# Nanobody changes against a Clostridiaceae protein related to seryl-tRNA synthetase

The target was a bacterial protein related to seryl-tRNA synthetase, from Clostridiaceae, possibly a single domain of it.

Target sequence: MKPKDQEVTYQIVKSLQVLSANDRGWTKEVNLVSWNGREPRIDIREWNHELNRMSKGMTLTREEATLLFKALQEHLEA

Starting nanobody (VHH), numbered sequentially along the chain: QVQLVESGGGSAQPGGSLRLSCAVSGSNIRVRRAGWFRQAPGKQRELVARIYNQVDKTNYADSVKGRFTISRDNGWNTVYLQSNSLKPEDSAVYYCNVILEDEITGVINNYWGQGTQVTVSS

Predicted structure:
């Protein structure tokens, strides 16, 4: 039996938005993801749910997400 | 509890048609994506058709474009594959695949049916 820290587990706790999809089953998504049973964070990455695979991506703290929201709002509403 | 029930498989003549159905049931679920895959003996499972709920996109394998159509009812309770102009090479076990969101917990899971046989005589 492997120790917990040797295997990364994840759970998509809530789907926030699918941004796009390609022809091979990959979607670019914004979700709340719990890594290793920890508090869920906003996560941006590509997923292939048919294959249970994911790309590299970015996890944002609440502060980072707030700053991103403000930056995007200012840019898109200008 | 989520259940997928495939139906509509069976035997067909070359040039014939079959309509496959995948009934999706469960409490508090939302279908994000559905698809049909197939596997012939000795071959890897391959995509046949895919339809998304959250974006306006469908995909078809090149081998079935123009002959097969994926669709669903308005409530996503049933997903269909209309399979026209059938050929012997379309013979395979066809699997329904759905990506579901639990509307209460938000958890997203991948589900596969048990498969339905399509046999097109040669």
């Amino acid at each position: 039996m492997k120790p917990k820290d040797q295997e990364v587990t994840y759970q998509i706790v809530k789907s926030l938005q699918v941004l796009s999809a390609n022809d091979r089953g990959w979607t670019k998504e914004v979700n709340l993801v719990s890594w290793n049973g920890r508090e869920p964070r906003i996560d941006i990455r590509e997923w292939n749910h048919e294959l249970n695979r994911m790309s590299k991506g970015m996890t944002l703290t609440r502060e980072e997400a707030t700053l991103l929201f403000k930056a995007l709002q200012e840019h898109l509403e200008a | 509890q989520v259940q997928l029930v495939e139906s509509g498989g069976g035997s067909a003549q070359p040039g014939g048609s079959l309509r496959l159905s995948c009934a999706v049931s469960g409490s508090n679920i939302r279908v994000r994506r559905a698809g049909w895959f197939r596997q012939a003996p000795g071959k890897q499972r391959e995509l046949v058709a895919r339809i998304y709920n959250q974006v306006d996109k469908t995909n078809y394998a090149d081998s079935v474009k123009g002959r097969f159509t994926i669709s669903r009812d308005n409530g996503w309770n049933t997903v269909y594959l209309q399979s026209n102009s059938l050929k012997p090479e379309d013979s395979a076990v066809y699997y329904c695949n759905v990506i579901l969101e639990d509307e209460i917990t938000g958890v997203i899971n991948n589900y596969w049916g048990q498969g339905t046989q399509v046999t097109v005589s040669s």

All structures and binding effects described here were computed, and none was measured.

## Tyr52Val

The first candidate replaced the nanobody's Tyr52, a CDR2 residue that rested on target Ala21 and Thr27. Predicted affinity fell, and the starting sequence remained the working design. No reliable pose emerged, but valine was probably too short to cover the same surface as the ring.

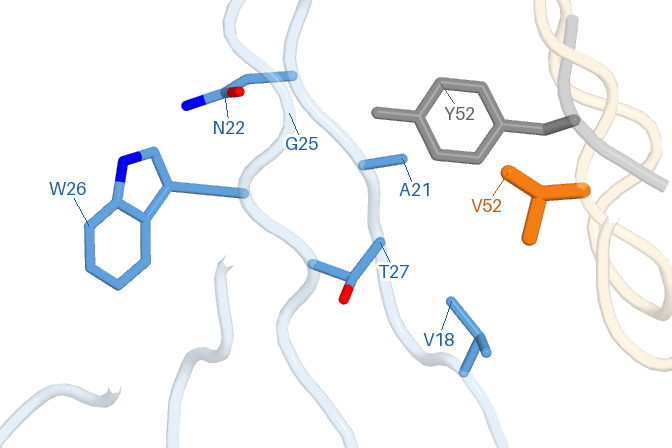
Tyr52Val near target Ala21 and Thr27, with the old side chain gray, the new one orange and target residues blue. In every panel, a dashed line is a polar contact in that particular model; the text follows the consensus of the predictions, so the two can differ.

## Arg33Met/Glu101Val

In CDR1, Arg33 formed a salt bridge with target Glu50 and a hydrogen bond to the target's Gly25 backbone. Glu101 in CDR3 only grazed target Ser15. The predicted effect was neutral, so neither change was kept. Met33 packed on target Glu50 and Val101 on target Ser15, while binder Arg32 and Gln54 gained contacts with target Val18. These gains may have offset the lost polar bonds.

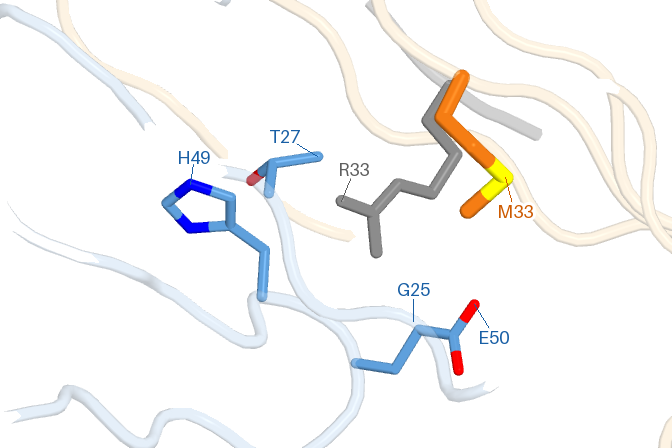
Arg33Met near target Gly25 and Glu50.

## Tyr52Arg

This candidate put a long, charged side chain in place of the ring lying on target Ala21 and Thr27. It underperformed in silico and was dropped. Its pose was uncertain, though a flexible cation would plausibly fit this uncharged patch poorly.

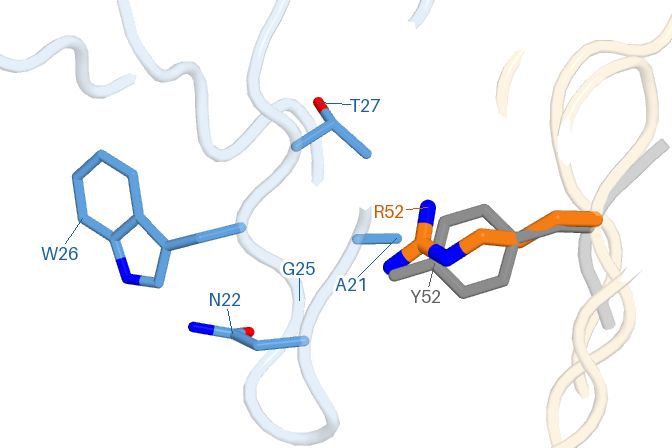
Tyr52Arg beside target Ala21 and Thr27.

## Tyr52Ala

Alanine trimmed the same tyrosine to a methyl group. The predicted effect was negative, with no dependable pose, and Tyr52 stayed. Together with valine and arginine, this suggested that the patch at target Ala21 and Thr27 favored a broad, flat side chain.

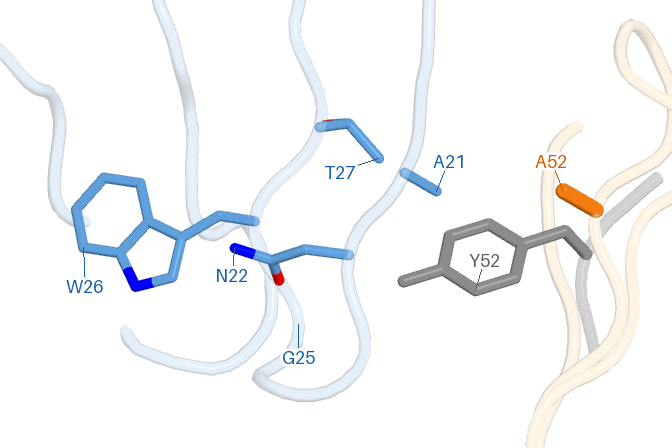
Tyr52Ala with target Ala21, Gly25 and Thr27.

## Arg33Leu/Asn97Arg/Asn110Leu

Arg33 bonded to target Gly25 and Glu50. In CDR3, Asn97 brushed target Glu50, and Asn110 hydrogen-bonded to the backbone of target His49 and Glu50. Predicted affinity held about level, and the changes were set aside. Arg97 might have replaced the lost positive charge, but the candidate could not be placed with confidence, so the contacts offered no explanation.

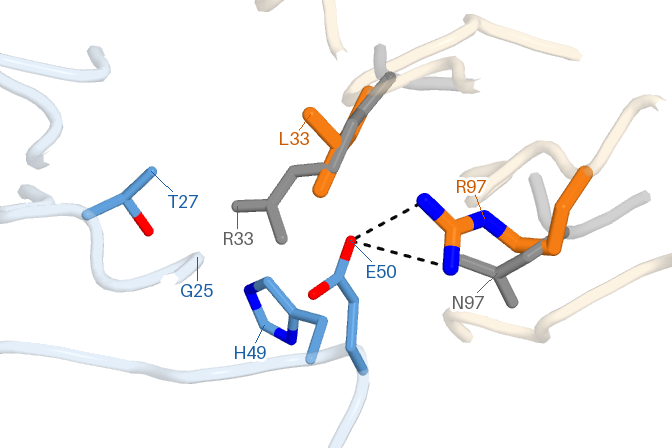
Arg33Leu and Asn97Arg near target His49 and Glu50.

## Val107Arg

Val107 in CDR3 made only glancing contact with target Gln11, Ile12 and Val13. Arginine performed about equally in silico and was not adopted. It merely skimmed target Ile12, suggesting that this position contributed little.

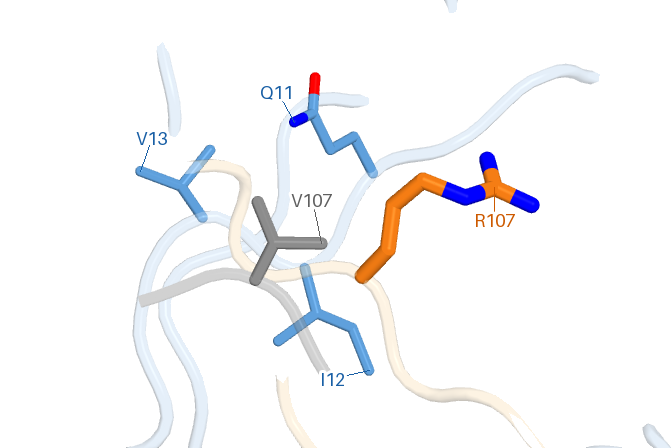
Val107Arg beside target Gln11, Ile12 and Val13.

## Val55Lys

Val55 in CDR2 sat just within reach of target Val18 and Ala21. With lysine there, predicted affinity fell, and valine was retained. The pose was unresolved, but these nonpolar neighbors probably offered little to a charged amine.

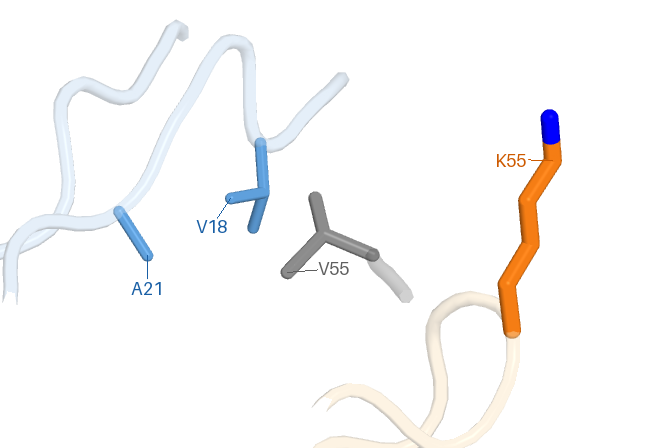
Val55Lys near target Val18 and Ala21, overlaid on the earlier design's pose.

## Arg50Ser/Asn59Asp/Ile99Arg

The binder's Arg50, in CDR2, paired with target Glu50, hydrogen-bonded to the target's Asp23 backbone and packed on target Gly25. Nearby Asn59 hydrogen-bonded to and lay against target Asp23, while Ile99 in CDR3 leaned on target His49. The candidate underperformed in silico and was discarded. It had no trustworthy pose. Removing a cation and adding an anion beside acidic residues was a likely cost, though the changes could not be separated.

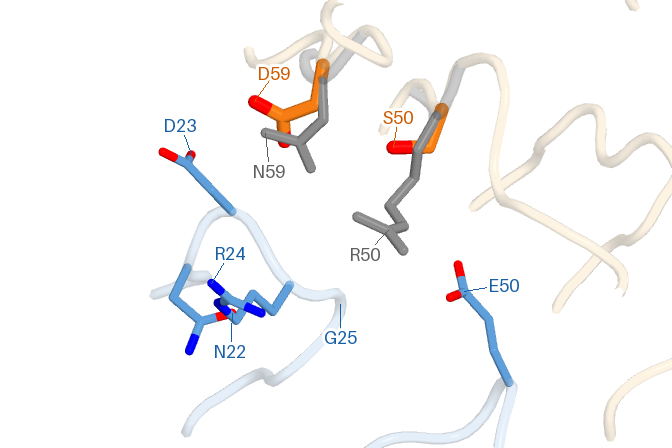
Arg50Ser and Asn59Asp near target Asp23 and Glu50, overlaid on the earlier design's pose.

## Arg50Lys

Lysine preserved the positive charge of the binder residue spanning target Asp23, Gly25 and Glu50. The predicted effect was negative, so Arg50 stayed. No firm pose was found, but charge alone seemed insufficient. Arginine's longer reach and forked guanidinium group may have let it engage a carboxylate and a backbone carbonyl at once.

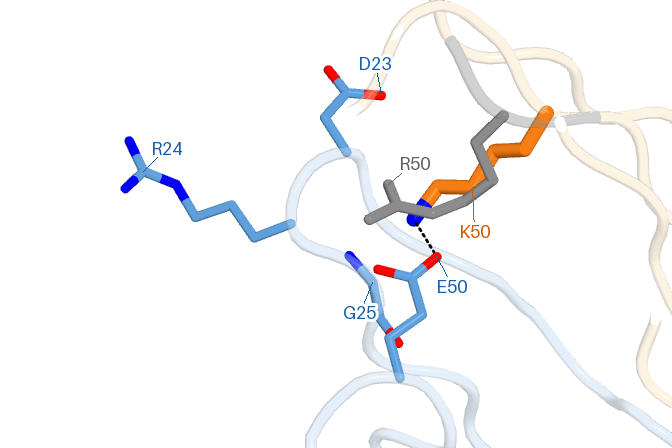
Arg50Lys with target Asp23, Gly25 and Glu50.

## Val55Ile/Gly106His

Val55 lightly touched target Val18 and Ala21, and Gly106 in CDR3 skirted the target strand from Ile12 to Ser15. Predicted affinity rose, and this candidate became the working design.

Ile55 packed on target Val18, Ser20 and Ala21, and His106 on target Val13 and Lys14. Both larger side chains seemed to fill space along the strand, although neither was tried alone. Elsewhere, binder Asn59 lost its packing on target Asp23, and Asn110 its hydrogen bond to the target's His49 backbone.

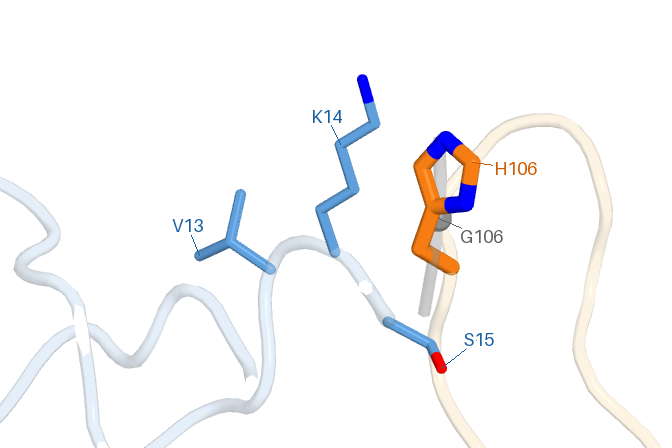
Gly106His beside target Val13, Lys14 and Ser15.

## Ile99Ser/Ile108Leu

In the new working design, these CDR3 isoleucines both packed on target His49, with Ile99 also reaching target Glu50 and Ile108 reaching target Ile12. Predicted affinity fell sharply, and both were restored. No convincing pose remained. Serine removed nonpolar bulk and leucine moved a branch point, either of which could have spoiled the fit.

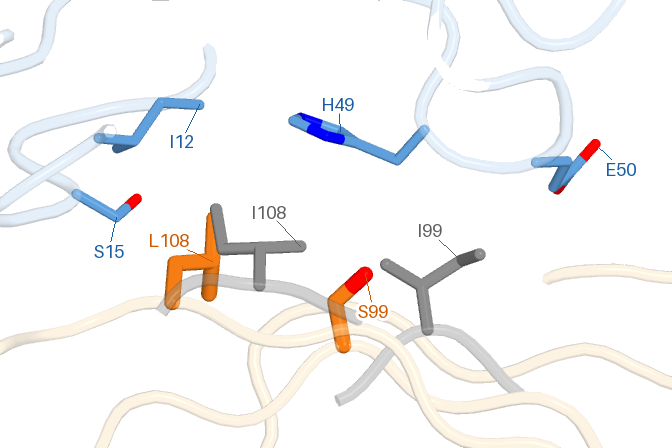
Ile99Ser and Ile108Leu near target Ile12, His49 and Glu50.

## Gln54Tyr

Gln54 in CDR2 lay against target Val18. Tyrosine underperformed in silico and was not carried forward. The pose was too uncertain to show why, but a rigid ring may have been harder to accommodate than a flexible amide.

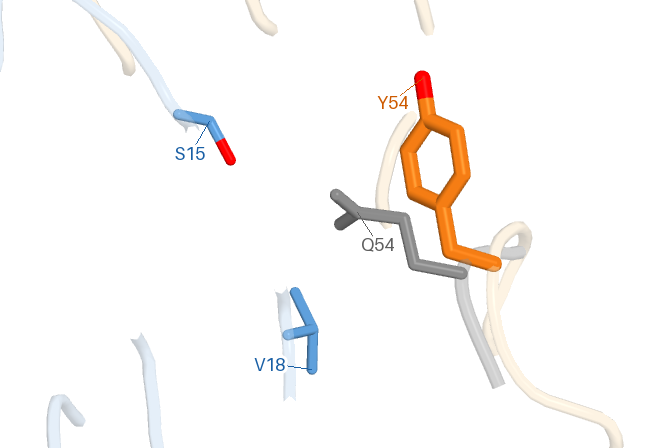
Gln54Tyr near target Ser15 and Val18.

## Lys57Arg

Lys57 in CDR2 packed on target Ala21 and formed a salt bridge with target Asp23. The change left predicted affinity about the same, and lysine stayed. Arg57 kept both interactions, added packing on target Asn22 and hydrogen-bonded to the target's Ala21 backbone. Either cation appeared adequate, with the extra contacts bringing no clear benefit.

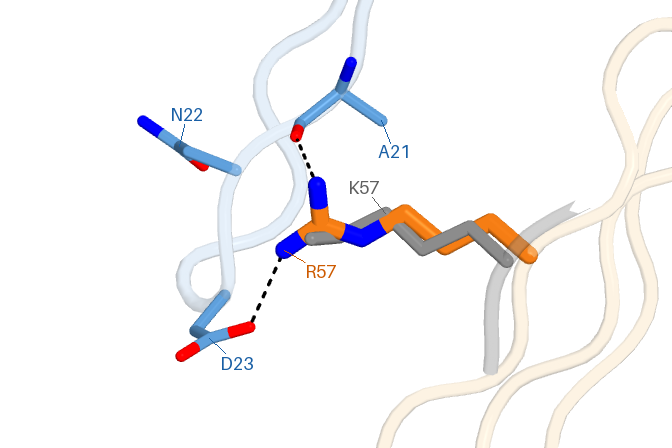
Lys57Arg with target Ala21, Asn22 and Asp23.

## Thr105Ser

Thr105 in CDR3 hardly reached target Ile12 and Val13. The predicted effect of serine was neutral, leaving the working design unchanged. Ser105 only brushed target Gln11, so the missing methyl group had probably mattered little.

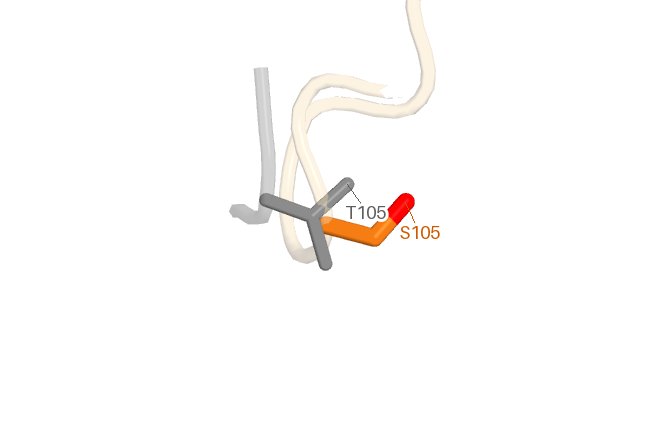
Thr105Ser, with no target residue close enough to be drawn.

## Arg50Glu/Tyr52Arg/Lys57Arg

These changes all lay in CDR2, where Arg50 bonded to target Asp23 and Glu50, Tyr52 covered target Ala21 and Thr27, and Lys57 met target Ala21 and Asp23. The candidate underperformed by a wide margin in silico and was dropped without a reliable pose. Tyr52Arg had already been unfavorable alone, whereas Lys57Arg had been neutral. Reversing the charge opposite target Glu50 probably added repulsion.

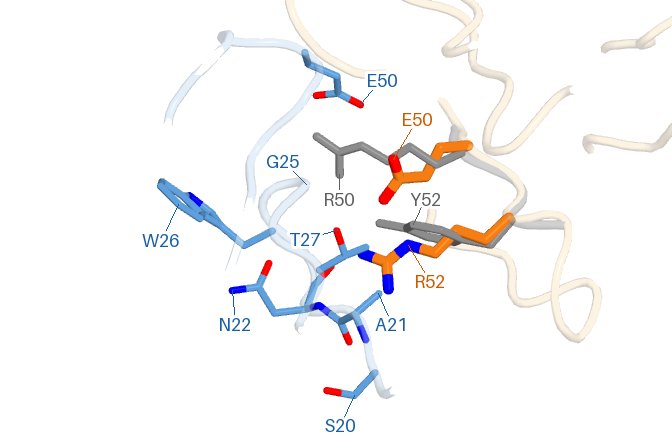
Arg50Glu and Tyr52Arg near target Ala21, Thr27 and Glu50, overlaid on the earlier design's pose.

## Lys57Arg/Glu101Phe/Val107Ser

Lys57 contacted target Ala21 and Asp23, while Glu101 grazed target Ser15 and Val107 grazed target Gln11 and Ile12. The predicted effect was positive, and all three changes entered the working design.

Phe101 packed along the target strand from Ile12 to Ser15. Arg57 kept the salt bridge and hydrogen-bonded to the target's Ala21 backbone, and Ser107 stayed peripheral. Binder Gln54 gained hydrogen bonds to target Gln17 and Val18, and Arg33 gained packing on target Glu50. However, Arg33 lost its bond to target Gly25, framework Phe37 left target Glu50, and Ile55 left target Ala21. Since Lys57Arg alone had been neutral, the new aromatic packing was a plausible source of the gain, but it was never isolated.

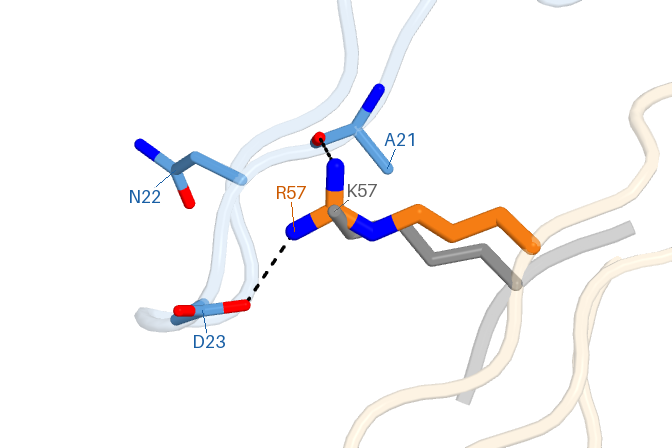
Lys57Arg beside target Ala21, Asn22 and Asp23.

## Arg33Thr/Tyr52Lys

Arg33 now packed against and formed a salt bridge with target Glu50, and Tyr52 still rested on target Ala21 and Thr27. Predicted affinity fell steeply, no pose was dependable, and neither change was kept. Earlier candidates lacking Arg33 had held level, which made the missing ring the likelier cause, though threonine may have contributed.

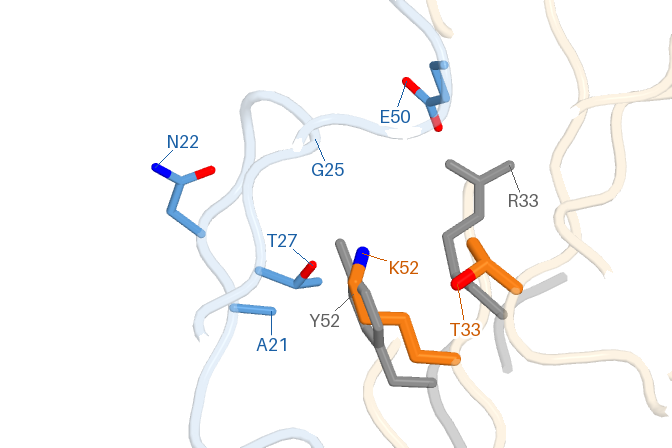
Arg33Thr and Tyr52Lys near target Ala21, Thr27 and Glu50.

## Arg32Ile

Arg32 in CDR1 hydrogen-bonded to target Ser15 and formed a salt bridge with target Glu29. Isoleucine outperformed it in silico and joined the working design.

Ile32 itself only skimmed target Ser15 and Val18. Binder Arg30, however, now hydrogen-bonded to and packed on target Ser15, and Ile55 regained target Ala21. Binder Phe101 lost its packing on target Ile12, His106 its backbone bond to that residue, and Arg33 its packing on target Glu50. The benefit may have been indirect, with the smaller side chain letting Arg30 settle against the strand.

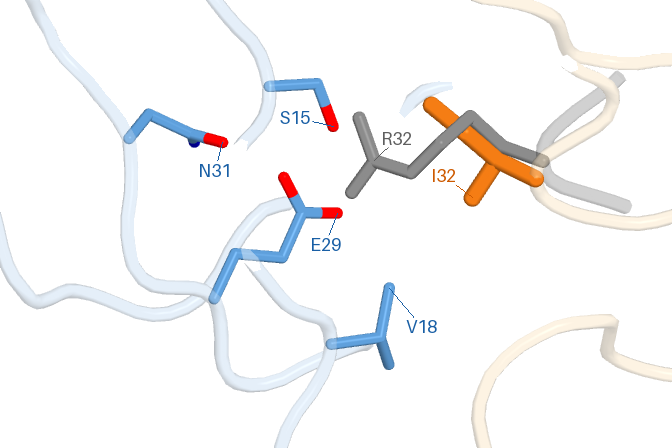
Arg32Ile near target Ser15, Val18 and Glu29.

## Arg50Trp/Tyr52Glu/Ile99Leu

Binder Arg50 still linked target Asp23 and Glu50, Tyr52 covered target Ala21 and Thr27, and Ile99 packed on target His49. The predicted effect was strongly negative, and the working design stood. Without a credible pose, no single change could be blamed, but losing both the arginine and the tyrosine fit the earlier declines at those positions.

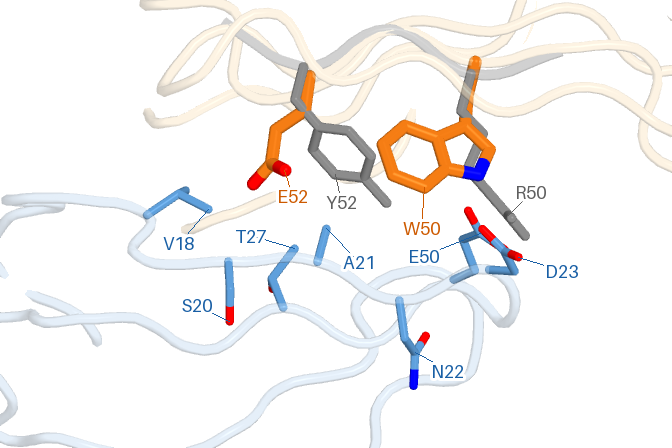
Arg50Trp and Tyr52Glu near target Ala21, Asp23, Thr27 and Glu50, overlaid on the earlier design's pose.

## The resulting design

The best design carried Arg32Ile/Val55Ile/Lys57Arg/Glu101Phe/Gly106His/Val107Ser. It far outperformed the starting nanobody in silico, and its interface was modelled with moderate confidence.

Final sequence: QVQLVESGGGSAQPGGSLRLSCAVSGSNIRVIRAGWFRQAPGKQRELVARIYNQIDRTNYADSVKGRFTISRDNGWNTVYLQSNSLKPEDSAVYYCNVILFDEITHSINNYWGQGTQVTVSS

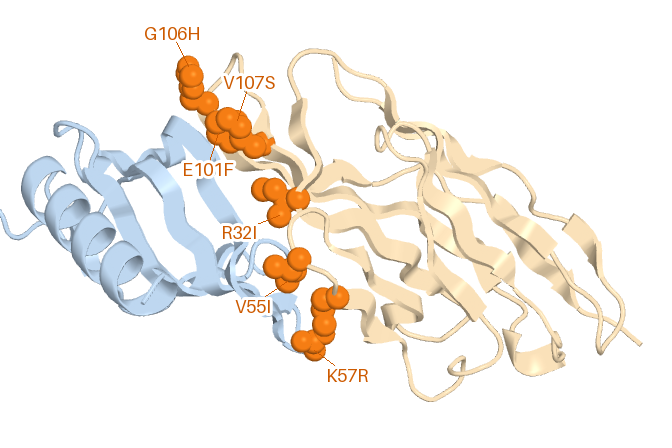
The whole final complex, with the target pale blue, the binder pale orange and side chains that differ from the start as orange spheres.

## What the predictions favored for this target

The clearest preferences lay in CDR2. The predictions favored arginine at binder position 50, bridging target Glu50 and the Asp23 backbone, and tyrosine at 52, covering target Ala21 and Thr27. Every candidate that replaced either underperformed in silico. Binder position 57 accepted lysine or arginine opposite target Asp23. Binder Arg33 also paired with target Glu50 but appeared more replaceable.

Along the target strand from Gln11 to Ala21, the predictions favored close packing backed by hydrogen bonds. Binder Ile55, Phe101 and His106 supplied the packing, each introduced alongside other changes, while Arg30, Gln54 and His106 bonded to the target backbone. Binder position 32 did better with isoleucine than arginine, despite the lost salt bridge. Around target His49, the predictions supported keeping binder Ile99 and Ile108, whereas the side chains at 105 and 107 seemed to matter little.

The changes to avoid, on these predictions, were small or charged residues at binder position 52, even a conservative lysine at 50, lysine at 55, tyrosine at 54 and, more tentatively, acidic residues facing target Asp23 or Glu50.